Client: Which surface of the target does this nanobody cover?

Consultant: It lies across a patch of strands and adjoining loops on dTDP-4-dehydrorhamnose 3,5-epimerase, where hydrophobic side chains sit among acidic ones.

Client: Here is the target: MLIHETPLAGAALIELSELRDERGFFSRSFCREEFERAGLEPAVVQCNLSFNHRAGTLRGFHYQTEPNAEAKTIRCTRGAIYDVIVDLRPDSPTFLRHFGAELTADNRLALHVPRNFAHAYLTLADDTETVYQVSAAYTPGAERGLRWNDPALGVEWPAPVKLVSDKDAGWPLLSEVPAGSR

And the starting nanobody: QVQLVESGGGLVQTGGSLRLSCAASGRTFSSYAMGWFRQAPGKEREFVSSIGAVSGMTFYANSVKGRFTISRDNAKNTVYLQMNSLKAEDTAVYYCAALRFFPYYDMEEKYVAYWGQGTQVTVSS

Folding the sequences together gives this model.
């Protein structure tokens, strides 16, 4: 795997190292030891698949609070997403900054999202599928979110948001939440 | 591997227009975000514009915003830069780039996967 730094320390783009021949290619998409050497979270507790019928479908922003905080590694296996992460680490020099990347079936990029980041994506094509692994189990009581259109974040989404769940549309704005309660 | 070849550079008067093209060959063009950089004489190479691989999302340096338009045609494996209202300050060698990911404003050259060889644009009064 080729592991690229992002402007948000600890978040990384993962490019496949393809071994090609006449049949196609082979590439390792996860390696615990390579993650450890790169300082990425090596634990995998659950693997999830999500499928979206329509372009313009938004999921997030989601995170879980300590002690159930999760790291994620997400890849798009069909179609395309614009994936956005927000640094929620209170002592980080990049606190509340965001980073976005196109993850597609064609580029096969993955994004590694550290613990204490919020995560969202917008689908850019119909019939878009993602797979992701997490370092902590889904824990409903620990789940929190940020509103996708919060003006304090200033995220520029590349297409109109046409579908978002009531839950994801209803996360409190940052101005409505005391800094210590996130 | 991706090979990038720029064309459409030349001499133009202040206030004039040029359209640069970048033809890509080799590995899948459609999987890369694409960009343009430029280098004026005696200056460091600087970011001009970028476009996402799938989204229609574009990004421009402040010095060219409103005057330059980036576009792409994935069927032709080509990215374009339409340059309008050209100024003397736009004189540079313009480089096409295949990007590792679609950047925010702080585009650094370390995120470029492949470079073109460049095309000269000269703006005279």
């Amino acid at each position: 795997m080729l592991i690229h730094e992002t402007p948000l320390a600890g978040a990384a783009l993962i490019e496949l190292s393809e071994l090609r021949d006449e049949r196609g290619f082979f590439s390792r998409s996860f390696c615990r030891e390579e993650f450890e050497r790169a300082g990425l979270e090596p634990a995998v507790v659950q693997c999830n698949l999500s499928f979206n019928h329509r372009a313009g479908t938004l999921r997030g922003f989601h995170y879980q609070t300590e002690p159930n905080a999760e790291a994620k590694t997400i890849r798009c296996t069909r179609g395309a997403i614009y994936d956005v992460i927000v640094d929620l680490r209170p002592d980080s020099p990049t606190f509340l900054r965001h980073f976005g990347a196109e993850l597609t079936a064609d580029n096969r990029l993955a994004l590694h999202v550290p613990r204490n980041f919020a995560h969202a994506y917008l689908t850019l094509a119909d019939d878009t599928e993602t797979v992701y692994q997490v370092s902590a189990a889904y824990t409903p009581g620990a789940e929190r979110g940020l509103r996708w259109n919060d003006p304090a974040l200033g995220v520029e989404w590349p297409a109109p948001v046409k579908l978002v769940s009531d839950k994801d549309a209803g996360w409190p704005l940052l101005s409505e939440v005391p800094a210590g309660s996130r | 591997q991706v090979q990038l070849v720029e064309s459409g550079g030349g001499l133009v008067q202040t206030g004039g227009s040029l359209r640069l093209s970048c033809a890509a060959s080799g590995r899948t063009f459609s999987s890369y975000a694409m960009g343009w950089f430029r280098q004026a004489p005696g200056k460091e190479r600087e970011f001009v514009s970028s476009i996402g691989a799938v989204s229609g999302m574009t990004f421009y340096a402040n010095s060219v915003k409103g005057r330059f338009t980036i576009s792409r045609d994935n069927a032709k494996n080509t990215v374009y830069l339409q340059m309008n209202s050209l100024k003397a300050e736009d004189t540079a060698v313009y480089y096409c780039a295949a990007l590792r990911f679609f950047p925010y404003y702080d585009m650094e050259e370390k995120y470029v996967a492949y470079w073109g060889q460049g095309t000269q644009v000269t703006v005279s009064s």

Consultant: Numbering is sequential along each chain, with no antibody scheme. The binder's CDR1 meets target E18, D106 and N107, CDR2 gathers around target E102, and CDR3 reaches target H4, L13, E15 and H98 to G100. Every structure and binding outcome here is a computer prediction, not a measurement.

Client: What happens with R to K at position 100 and F to W at position 102?

Consultant: Together these CDR3 substitutions are predicted to be highly beneficial. K100 keeps the salt bridge to target E15 but leaves target H4, which binder F101 picks up. Where F102 only grazed target G100, W102 rests against target Y82 and E102 and forms a backbone hydrogen bond with the latter. Neither substitution can take the credit alone. This variant becomes the parent, the design on which further changes are made.

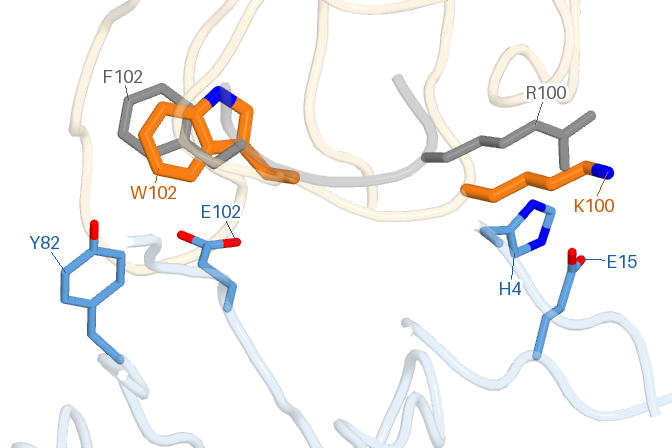
R to K at position 100 and F to W at position 102, with old side chains gray, new ones orange, and target H4, E15, Y82 and E102 blue. Only one of the repeated predictions is pictured each time, with dashes for its possible hydrogen bonds; some don't hold up in repeat predictions, and the text doesn't count them.

Client: And G to T at position 56?

Consultant: That is predicted to be very harmful. This CDR2 glycine only brushes target E102, and the threonine variant has no reliable placement. The loop may need glycine's backbone freedom.

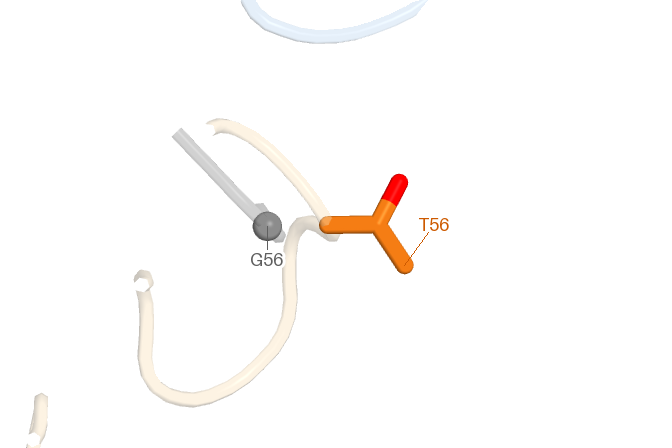
G to T at position 56, with no target residue near enough to draw.

Client: What about K to R at position 100?

Consultant: The reversal is predicted to be strongly deleterious. Arginine still pairs with target E15 and regains H4, but the binder shifts, losing its S31 hydrogen bond to target D106 and some CDR2 packing. Lysine therefore matters alongside W102, perhaps because its smaller tip lets the other loops settle.

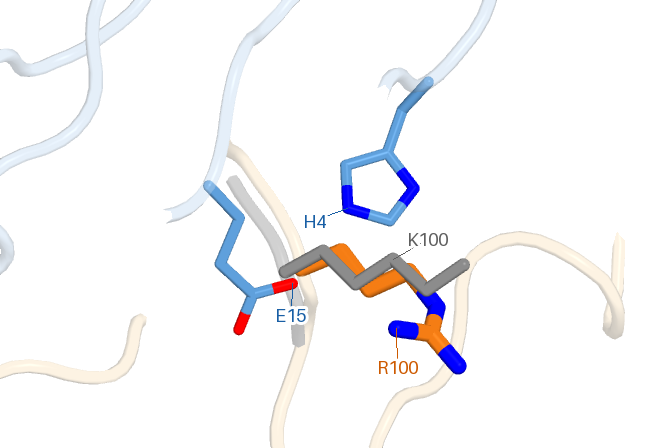
K to R at position 100 near target H4 and E15, with the old binder laid onto the new pose.

Client: F to Y at position 101, with Y to M at position 104?

Consultant: This pair is predicted to be very harmful. In the parent's CDR3, F101 lies against target H4, L13 and L109, while Y104 hydrogen-bonds to target G100 and E156. The variant finds no convincing pose. A hydroxyl may suit those leucines poorly, but either substitution could be responsible.

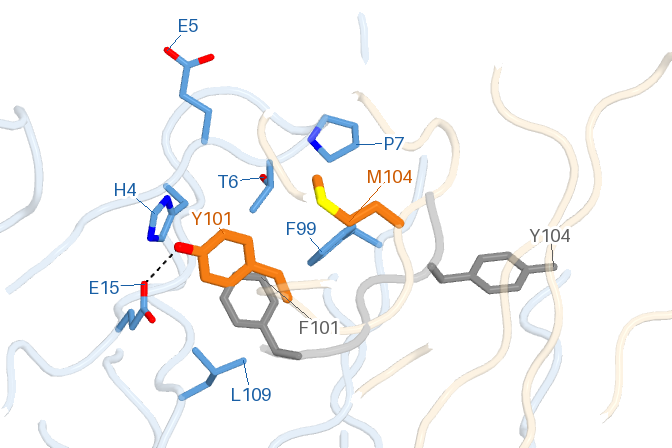
F to Y at position 101 and Y to M at position 104, with target residues including H4, F99 and L109.

Client: How does Y to N at position 111 fare?

Consultant: It is predicted to be markedly deleterious. The CDR3 tyrosine leans on target H4, whereas asparagine makes no lasting contact, and binder K100 loses its salt bridge to target E15. The ring may brace this corner.

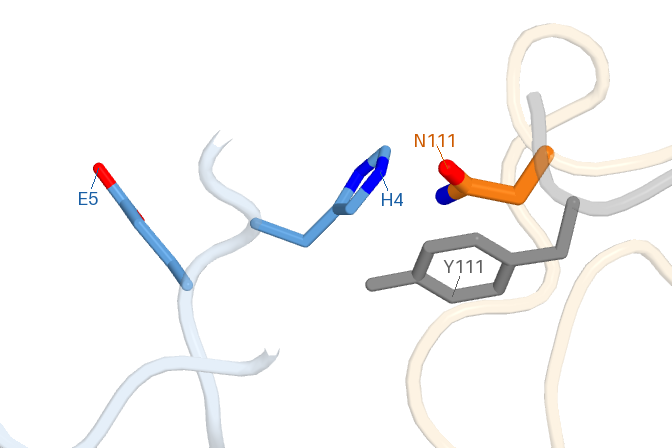
Y to N at position 111, beside target H4 and E5.

Client: And M to G at position 57?

Consultant: Removing this CDR2 side chain is predicted to be very harmful. Methionine spans target Y82, E156 and P158, while glycine hardly reaches P158. The salt bridge to target E15 goes too. Leaving that patch uncovered probably costs more than the new packing elsewhere repays.

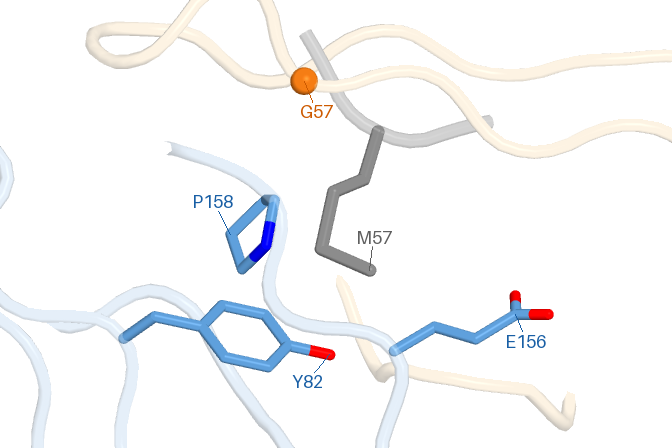
M to G at position 57, with target Y82, E156 and P158.

Client: What of G to R at position 52?

Consultant: Arginine there is predicted to be severely deleterious. The CDR2 glycine just touches target E102, and the variant cannot be placed with confidence. Despite the nearby negative charge, there may be no room for a long side chain.

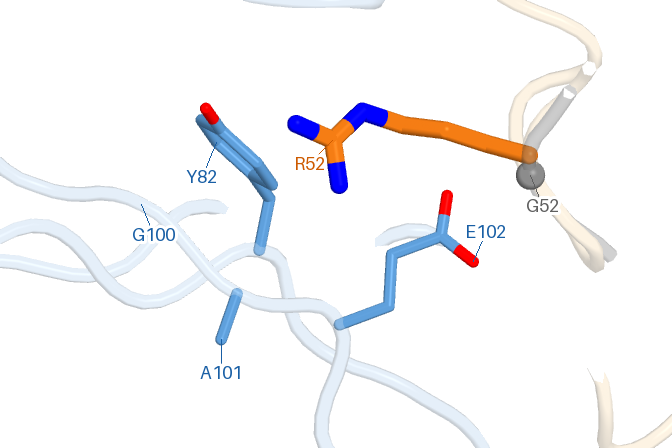
G to R at position 52, near target Y82, G100, A101 and E102.

Client: Y to N at position 104?

Consultant: This is predicted to be helpful, and the variant becomes the parent. Asparagine gives up tyrosine's hydrogen bond to target E156 but keeps the backbone pairing with target G100. It adds another hydrogen bond to that backbone and nestles against target F99 and G100. A compact polar residue may fit this strand more easily.

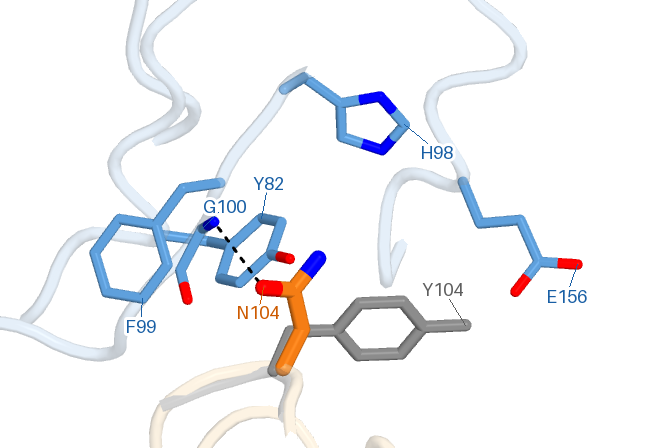
Y to N at position 104, with target residues including F99, G100 and E156.

Client: What does Y to E at position 105 do?

Consultant: It is predicted to be highly harmful. The CDR3 tyrosine contacts target P7 and F99, and glutamate retains only P7. Polar links to target E15, E102 and D106 also disappear. A carboxylate is probably a poor replacement for a ring on this nonpolar patch.

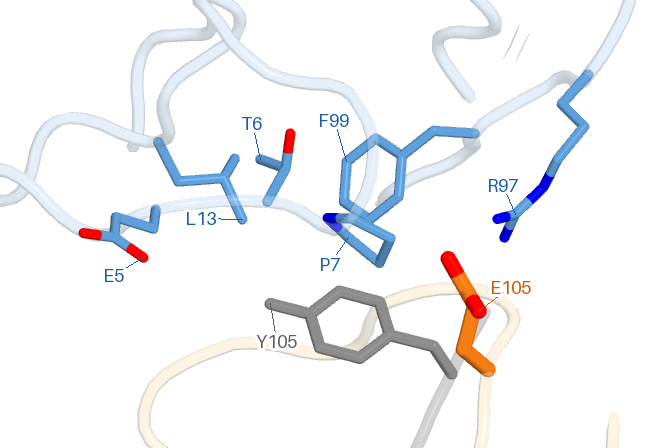
Y to E at position 105, with target residues including P7, L13 and F99.

Client: And G to K at position 52, plus F to K at position 101?

Consultant: The combination is predicted to be strongly deleterious. No dependable pose emerges. Lysine might crowd CDR2 near target E102, or bring charge to target L13 and L109 where phenylalanine sat, but the effects cannot be separated.

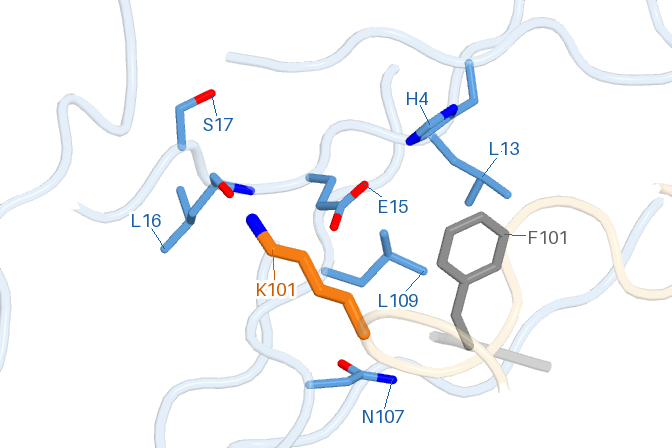
F to K at position 101 near target H4, L13 and L109, with the variant laid onto the earlier design's pose.

Client: How about N to R at position 104?

Consultant: That substitution is predicted to be very harmful. Arginine gains a salt bridge to target E156 but abandons the hydrogen bonds to target G100. The binder shifts and loses some CDR2 packing. Staying close to the strand seems to matter more than pairing charges.

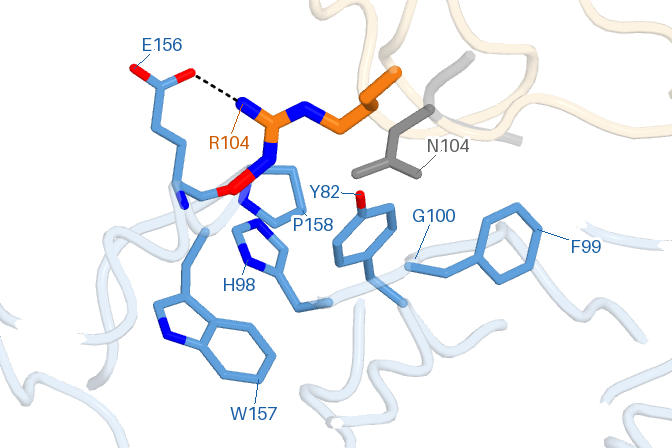
N to R at position 104, with target residues including F99, G100 and E156.

Client: S to N at position 55?

Consultant: This CDR2 change is predicted to be sharply deleterious. Serine hydrogen-bonds to target E102 through both backbone and side chain, and touches target P158. With asparagine, the binder's placement becomes uncertain, suggesting a site closely fitted to the small hydroxyl.

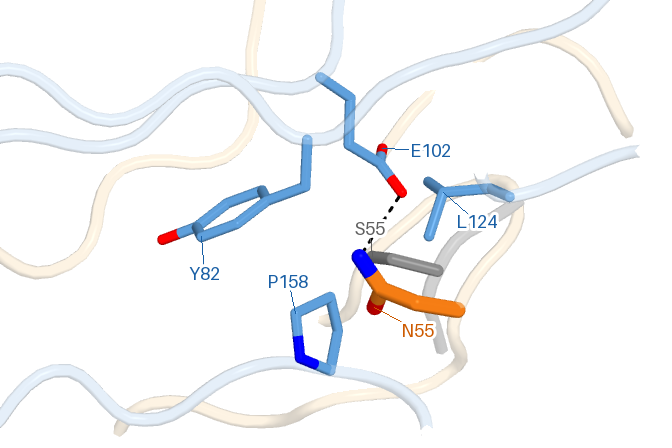
S to N at position 55, with target Y82, E102, L124 and P158.

Client: What about M to W at position 57?

Consultant: Tryptophan is predicted to be very harmful. No trustworthy pose remains to show why. Flexible methionine may mould to target Y82, E156 and P158 in a way that a large rigid ring cannot.

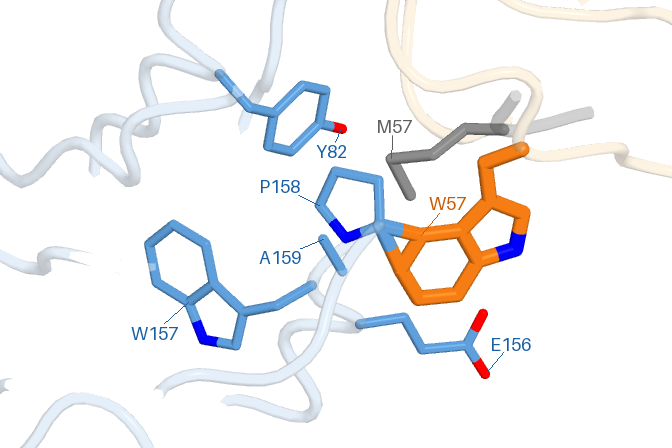
M to W at position 57, with target residues including Y82, E156 and P158.

Client: And S to Q at position 55?

Consultant: It is predicted to be strongly deleterious. Glutamine trades serine's bonds to target E102 for a hydrogen bond to the backbone of target L124 and packing against L124 and A159. The binder moves, and its salt bridge to target E15 breaks. As with asparagine, extra length is a likely cause.

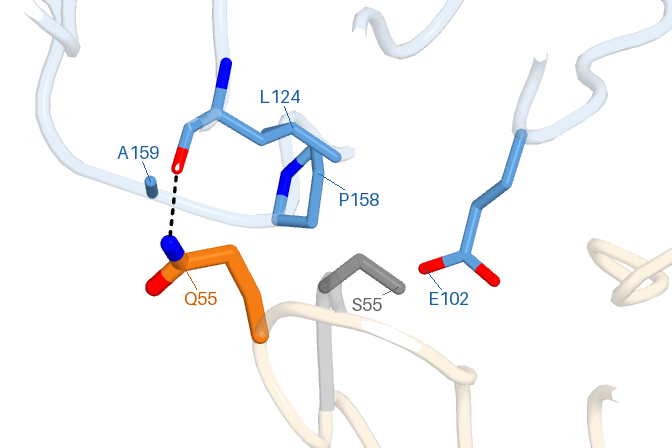
S to Q at position 55, with target E102, L124, P158 and A159.

Client: How does N to H at position 104 compare?

Consultant: Histidine is predicted to be neutral, so the parent keeps asparagine. The backbone pairing with target G100 survives, while asparagine's extra hydrogen bond and packing go. Those extras therefore seem dispensable, and modest size may better explain the advantage over tyrosine.

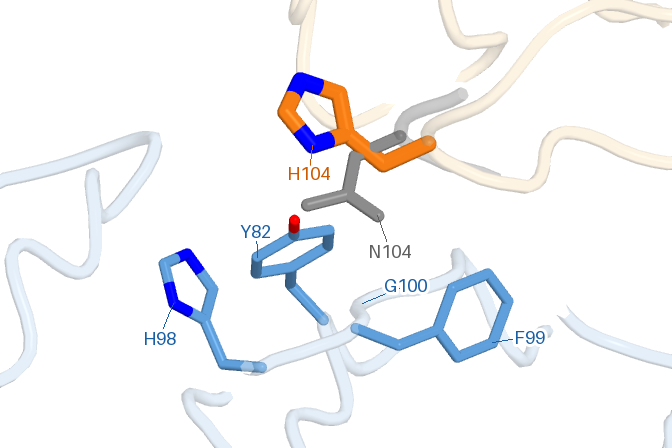
N to H at position 104, with target Y82, H98, F99 and G100.

Client: P to T at position 103?

Consultant: This CDR3 substitution is predicted to be beneficial, and it is carried into the parent. Both residues sit against target F99, so the contacts do not explain the gain. Removing proline's ring might relax a segment whose neighbors both pair with the target's backbone.

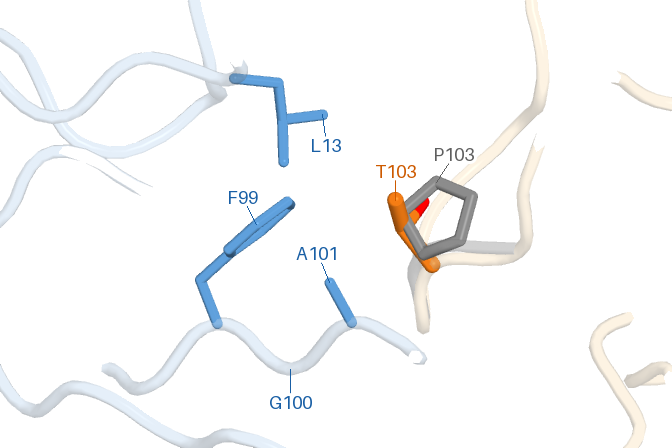
P to T at position 103, with target L13, F99, G100 and A101.

Client: And A to R at position 53, with W to N at position 102?

Consultant: Together they are predicted to be very harmful. In CDR2, R53 adds a salt bridge to target D106, and both positions keep their backbone bonds to target E102. However, N102 lacks tryptophan's packing against target Y82 and E102, and binder S31 loses its hydrogen bond to target D106. The missing ring is a plausible cause, though arginine may contribute.

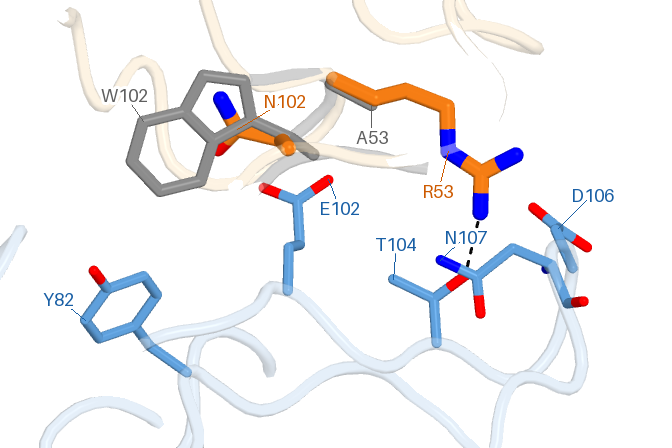
A to R at position 53 and W to N at position 102, with target Y82, E102, T104, D106 and N107.

Client: Which design comes out best?

Consultant: The one combining R to K at position 100, F to W at position 102, P to T at position 103 and Y to N at position 104. It is predicted to bind far better than the start, with a confidently modelled interface.

Its sequence is: QVQLVESGGGLVQTGGSLRLSCAASGRTFSSYAMGWFRQAPGKEREFVSSIGAVSGMTFYANSVKGRFTISRDNAKNTVYLQMNSLKAEDTAVYYCAALKFWTNYDMEEKYVAYWGQGTQVTVSS

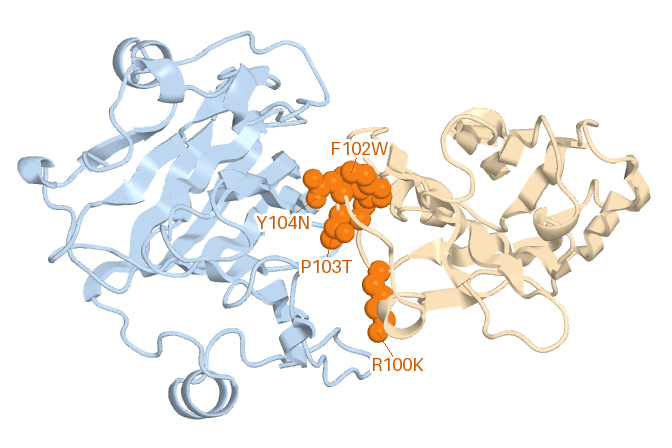
The whole final complex, with the target pale blue, the binder pale orange and side chains that differ from the start as orange spheres.

Client: So what does this target want from a binder?

Consultant: The predictions favor a CDR3 that pairs its backbone with target G100 and E102, with tryptophan at binder position 102, threonine over proline at 103, and asparagine or histidine at 104. They favor lysine at 100 facing target E15, and binder aromatics F101, Y105 and Y111 over target H4, P7, L13, F99 and L109. In CDR2, they favor glycines at 52 and 56, serine at 55 bonding to target E102, and methionine at 57 across target Y82 and P158. They disfavor enlarging those small CDR2 residues, stripping away the packing side chains, and giving up a close fit for a new salt bridge.